A minibinder for a response regulatory domain

The target is a response regulatory domain-containing protein from the Rhizobium/Agrobacterium group.

Target sequence: MMFSAPPLEGFVVIVQHETDVARRLEAALSHAGATVFIASRAWETVELRKKYDAQLVVFDSHDADGEANEPVVVDARLMANVGAIRYSAEVEGLPELMSFGTWIDIVRPTADVVAAAVEWRRVLGA

Starting binder: MKETKLELEYKLFKLIKKLKDDPEIKNVLLDVLAMAAIGLSTEQIKKVIELLKNGKYDEVREYLKEIAENSDLGDKFKKAKKFIEEFVEFYGQ

Here is the predicted structure of the unmutated complex.
Amino acid sequence: MMFSAPPLEGFVVIVQHETDVARRLEAALSHAGATVFIASRAWETVELRKKYDAQLVVFDSHDADGEANEPVVVDARLMANVGAIRYSAEVEGLPELMSFGTWIDIVRPTADVVAAAVEWRRVLGA
Amino acid sequence: MKETKLELEYKLFKLIKKLKDDPEIKNVLLDVLAMAAIGLSTEQIKKVIELLKNGKYDEVREYLKEIAENSDLGDKFKKAKKFIEEFVEFYGQ
């Protein structure tokens, strides 16, 4: 194809997960063309999303300090209306606001996260 | 022809963002967000979008009340609404 581009080229993504998961997510998303920044804490994730004007955040249920990532979801979905993917185990008792966006069970491969990111790119471009 | 739930959520939040500076409907918008966090079907989201677009804010309020009466979600609704209110005040918009 004369005008073929990676499916996430130009997409800026903030990833917030423990080191091993974050590196796997970064590898998969970058292979698909995204620019990835890694955070460890909820408010750091919010700051990076704003700093880089990111189109997507991919995050765990809880940050490195054990805090629920409610601020990440509220910032991404309610303040900026950009993409949000929670890539985590099924967790009982999560704050209801964390239901916004996409949930992908951590048991799924990172390819499923890439597919969800592509879907978010399509949704955001509509 | 059919919009996905994600597409409808995005459209709803875009509309809410456009309307958020009107103090007279602030509580209606907070109620919509809280109810959406608990869960709305694609048809319910479509209806809310339609009513908001047409300025039918009292009808939005009645519709959300109808949904809440058909489910046992009162505490979850109050908790979600409280967090949104506190976040907006803290985050500073």

Every structure and binding outcome here is computed rather than measured.

Mutant 1. Think of F13D as a large downgrade to predicted binding. In the binder's first helix, F13 rests against the target's R77, L78 and F100. With aspartate, the complex cannot be modelled reliably, probably because a small, charged group suits this greasy patch poorly.

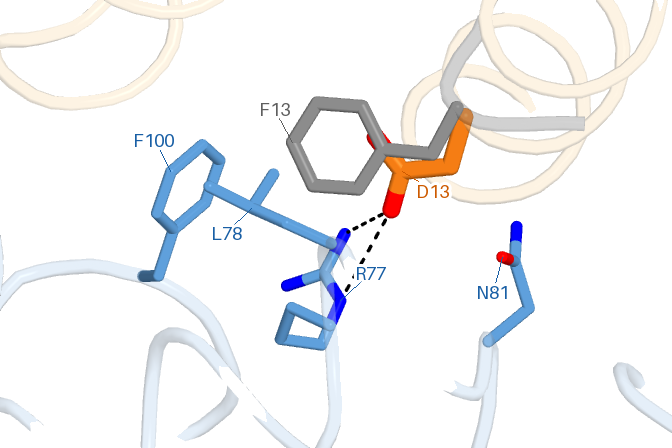
F13D near target R77, L78 and F100, with the old side chain gray, the new one orange and target residues blue. Dashes in these pictures mark polar contacts in a single prediction; the text follows the consensus of the predictions, so the two can differ.

Mutant 2. For E9L, the predicted verdict is a greatly impaired binder. E9, a turn earlier, forms a salt bridge with target R77, hydrogen-bonds to the G101 backbone and touches F100. Leucine can make neither polar link, which may be why no dependable pose emerges.

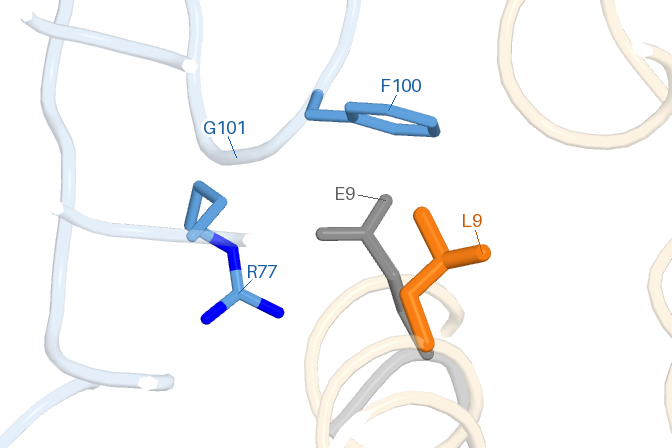
E9L laid onto the earlier pose, beside target R77, F100 and G101.

Mutant 3. F13T, K17M and I84E render the binder far less potent in prediction, with its placement uncertain. They remove the ring at 13, K17's hydrogen bond to the target's M79 backbone, and fifth-helix I84's nonpolar contact with target L78 and L97. Any of these could be responsible.

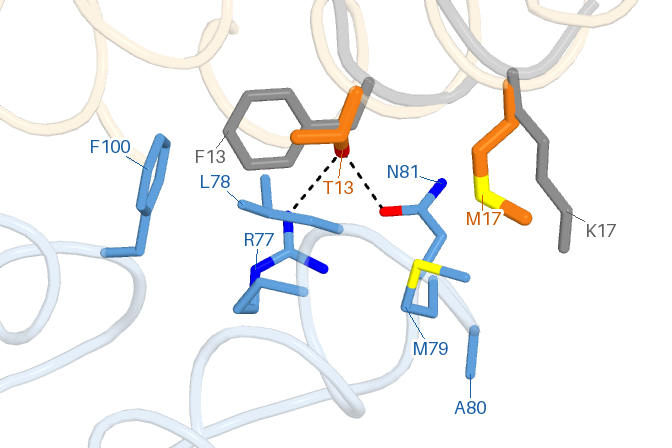
F13T and K17M near target L78, M79 and F100.

Mutant 4. With F13K, F83M and Y91Q, predicted binding is judged far worse than the start. Besides F13, two fifth-helix rings go: F83, which lies on target E70, V74 and L97, and Y91, which hydrogen-bonds to target K50 and D75. Losing so much aromatic surface plausibly explains why no reliable pose remains.

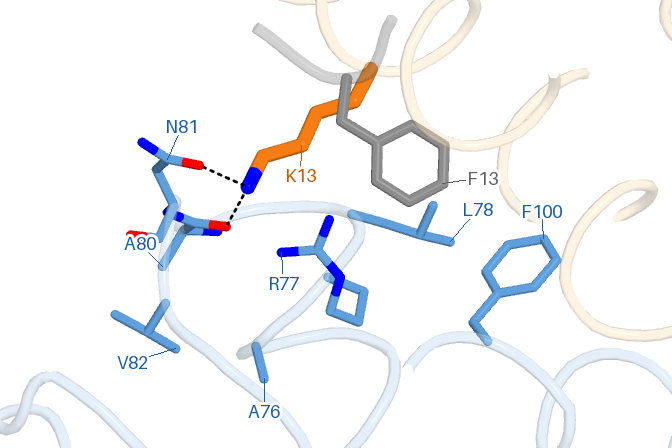
F13K near target R77, L78 and F100.

Mutant 5. Carrying L6E, L33R and G92Y, the binder is predicted to outperform the start. In the first helix, position 6 trades target G101 for V123 while staying on W120. In the second, L33 only grazed the target, whereas arginine hydrogen-bonds to its L78 backbone. Near the binder's end, tyrosine replaces a glycine with no lasting contact, lying on target K50 and M79 and hydrogen-bonding to R49 and D75. Meanwhile, binder E9 loses its G101 bond. Credit cannot yet be divided, and all three replacements carry forward.

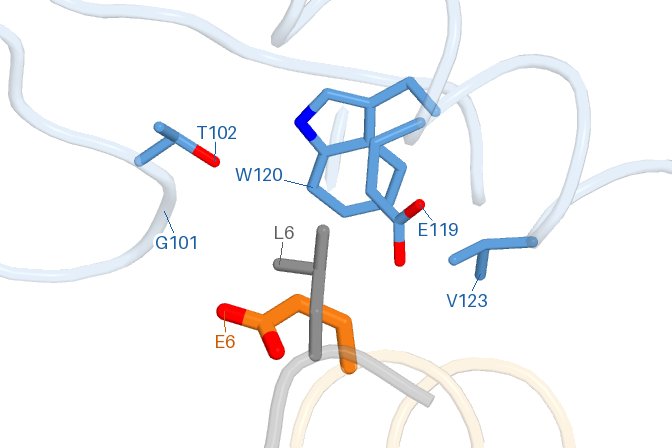
L6E near target G101, W120 and V123.

Mutant 6. With E7L, F87V and Y91E, we expect much weaker binding than the best design so far. Leucine gives up E7's salt bridge to target R122. F87 spans target V46, P71, V74, D75 and M79, but the smaller valine reaches only W43 and V74. E91 pairs with target K50 yet sits near the like-charged E47. Lost packing and repulsion may both contribute.

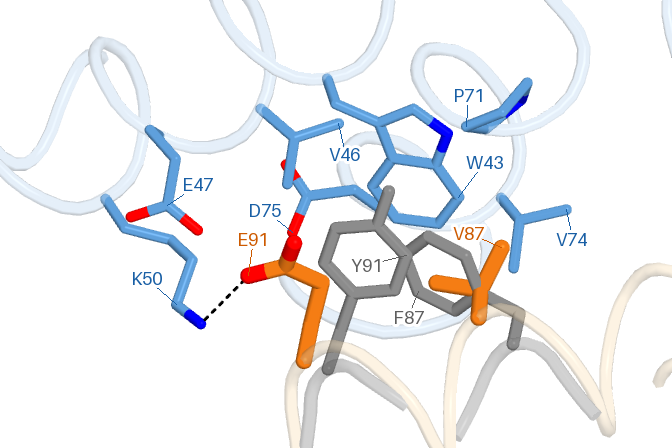
Y91E and F87V near target V46, E47, K50 and V74.

Mutant 7. Think of E9I, F13Y and F87Y as a steep predicted downgrade, leaving no trustworthy pose. Isoleucine puts a branched side chain beside target F100, and each phenylalanine gains a hydroxyl. Those polar tips may fit badly against target L78 and V74, though no replacement is tested alone.

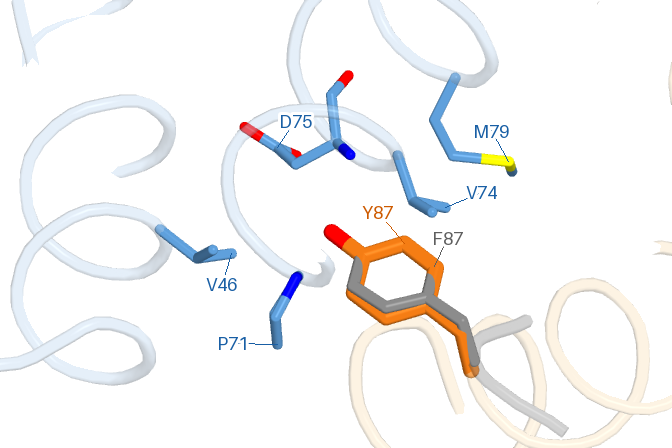
F87Y near target V46, P71, V74, D75 and M79.

Mutant 8. For K11L, I16V and D58E, the predicted verdict is an improved binder. Positions 11 and 16 in the first helix and 58 in the fourth make no sustained target contact, before or after. Binder K17 newly leans on target A80, but the contacts do not really explain the gain. All three are kept.

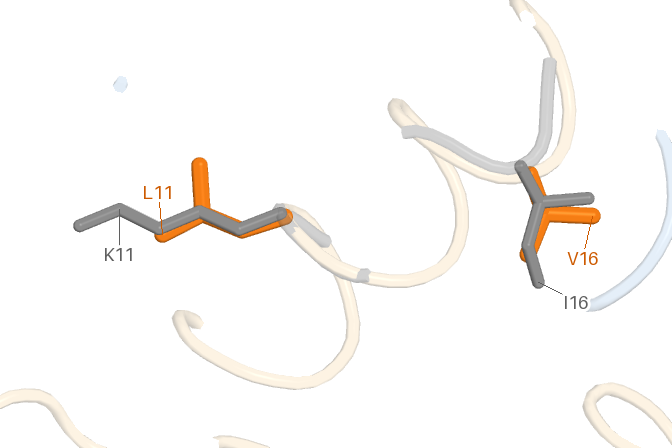
K11L and I16V, with no target residue close enough to draw.

Mutant 9. E6N, F87M and Y91F are predicted to render the binder much less potent. E6 only skims target V123 here, so suspicion falls on the fifth helix, where flexible methionine replaces F87's broad ring and Y91, near target W43 and K50, loses its hydroxyl. Without a credible pose, that remains a guess.

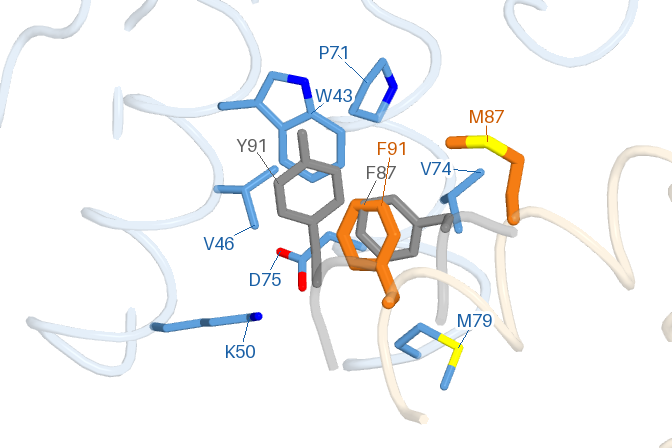
F87M and Y91F near target W43, K50, V74 and M79.

Mutant 10. With E6I, E7R and R33H, modelled binding is judged far worse than the best design so far. I6 finds target W120, but the charge reversal at 7 removes the salt bridge to target R122. Histidine, shorter than arginine, still touches target L78 but loses its backbone hydrogen bond and the M79 contact. Either loss could matter.

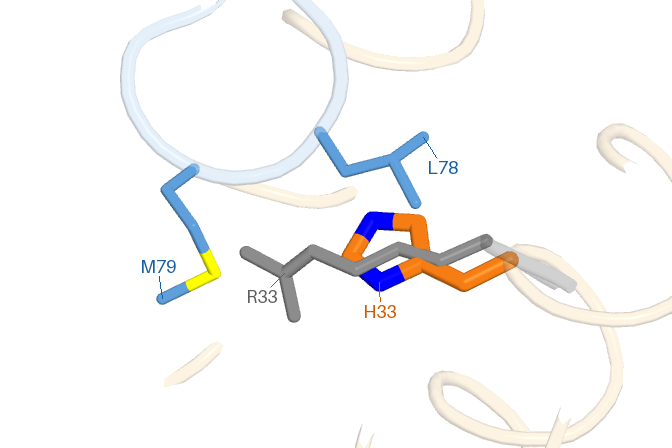
R33H beside target L78 and M79.

Mutant 11. Given E9T, K17R and A37L, the binder is predicted to underperform the best design so far by a wide margin. Threonine lets go of target F100, and the enlarged second-helix residue 37 swaps F100 for L97. R17 preserves the hydrogen bond to the target's A80 backbone but not the packing. Reduced coverage of F100 is one possible cause.

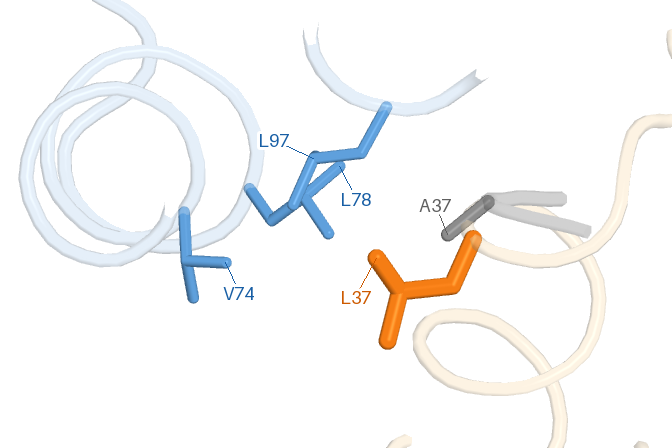
A37L near target V74, L78 and L97, with the old binder laid onto the new pose.

Mutant 12. We return to E9L, and this binder is predicted to bind more strongly than the best design so far. By now E9 has neither of its original polar links and simply lies against target F100, a job that likely suits leucine better. Binder E6 now hydrogen-bonds to the target's G101 backbone and K5 pairs with target E96, although E7 loses R122. L9 is kept: the same replacement can fare differently once its surroundings change.

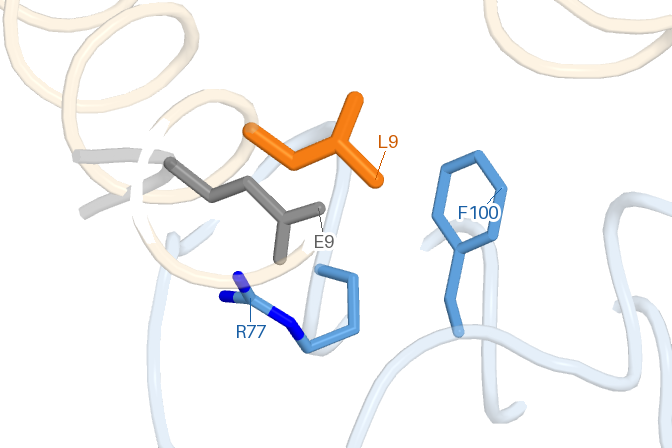
E9L beside target R77 and F100.

Mutant 13. Think of K2L as roughly neutral for predicted binding. K2, in the binder's opening loop, has no regular partner, while leucine reaches target W120 and V123. Extra nonpolar contact at this edge apparently adds little, and K2 stays.

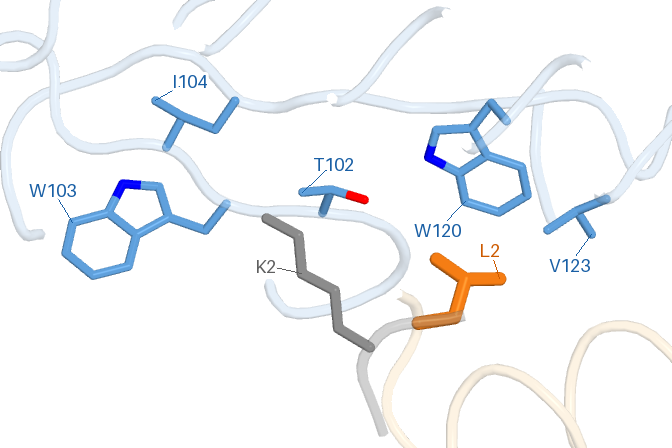
K2L near target W120 and V123.

Mutant 14. For Y92G, the predicted verdict is a severely impaired binder. Returning to glycine erases the packing on target K50 and M79 and the hydrogen bond to D75. This single reversal suggests that the tyrosine is an anchor, its ring covering nonpolar atoms while its hydroxyl meets a carboxylate.

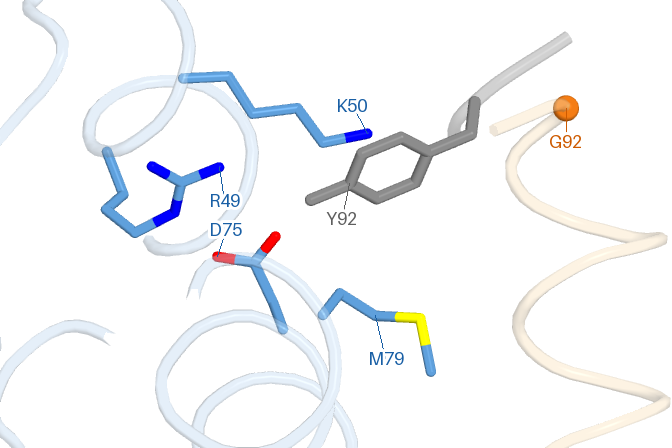
Y92G near target R49, K50, D75 and M79.

Mutant 15. K2E, L9E and R33L render the binder far less potent in the calculation. E2 stays clear of the target, and E9 recovers its salt bridge to target R77. L33 touches target L78 but cannot bond to its backbone. The pose shifts, and binder E6 and Y10 lose their hydrogen bonds to target G101 and N81. The restored salt bridge evidently does not compensate.

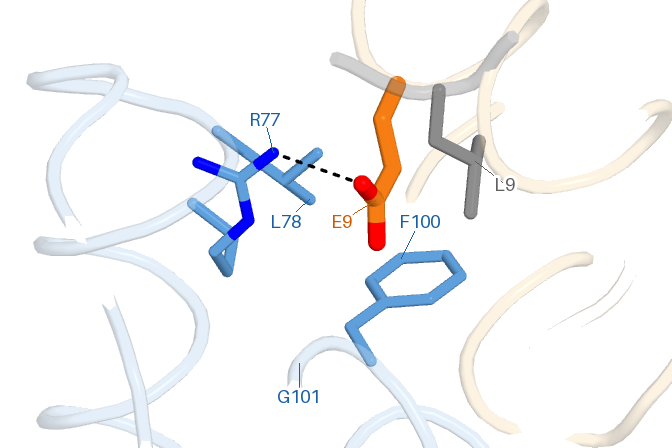
L9E near target R77, L78, F100 and G101.

Mutant 16. With E6N, predicted binding is judged worse than the best design so far. Asparagine keeps the hydrogen bond to the target's G101 backbone but no longer touches F100. Glutamate's extra reach, or its charge, may be what helps.

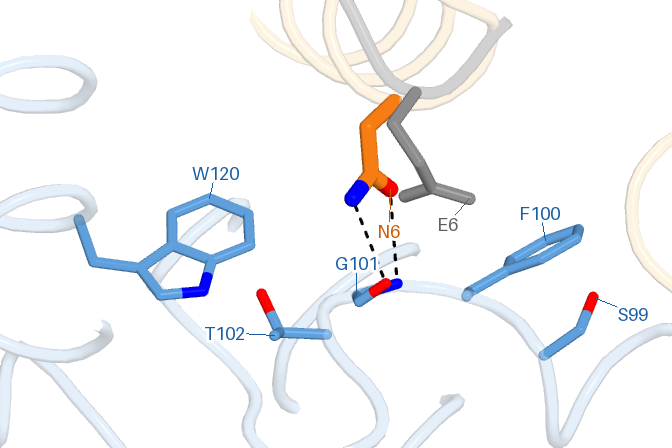
E6N beside target F100 and G101.

Mutant 17. With R33L alone, the binder is predicted to fall far short of the best design so far. Arginine lies along target L78 and M79 and bonds to the L78 backbone, whereas leucine keeps no stable contact. The pose shifts again, breaking the same G101 and N81 bonds as in mutant 15. R33 therefore seems to hold the binder in register.

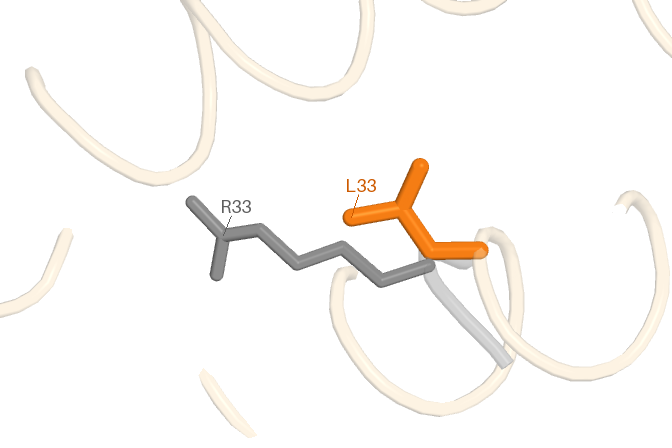
R33L with the old binder laid onto the new pose, and no target residue close enough to draw.

The best design overall is mutant 12, which carries L6E, E9L, K11L, I16V, L33R, D58E and G92Y. It is predicted to bind far better than the start, with a confidently modelled interface.

Final binder: MKETKEELLYLLFKLVKKLKDDPEIKNVLLDVRAMAAIGLSTEQIKKVIELLKNGKYEEVREYLKEIAENSDLGDKFKKAKKFIEEFVEFYYQ

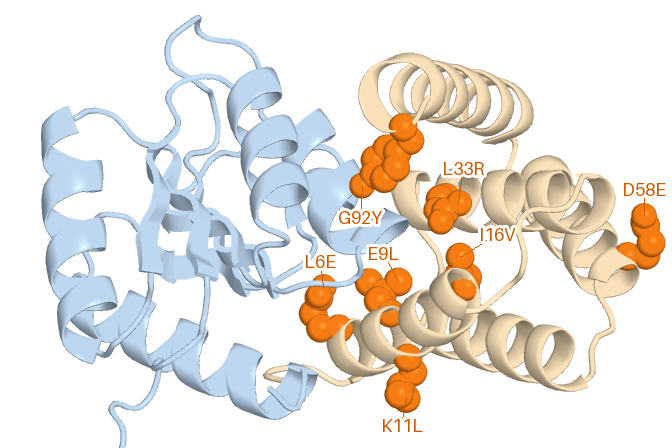
The final complex, with the target pale blue, the binder pale orange and side chains that differ from the start as orange spheres.

So what does this target want? The predictions favor nonpolar cover for its exposed hydrophobic residues, secured by hydrogen bonds. In the binder's first helix, that means F13 on target L78, Y10 against N81, V123 and L124, and glutamate at 6 reaching the G101 loop. Leucine at 9 suits target F100, but was favored only once glutamate there had lost its polar partners.

The second helix needs the length and hydrogen bonding of arginine at 33 to reach the target's L78 backbone. In the fifth, Y92 ties down target K50, M79 and D75. The neighbouring rings F83, F87 and Y91 also look worth keeping, though they were only changed alongside other residues.

The predictions argue against a small, charged residue at 13, a shorter side chain at 33, asparagine at 6 and stripping the ring from 92. They also caution against counting on any new contact to help, as leucine at 2 shows.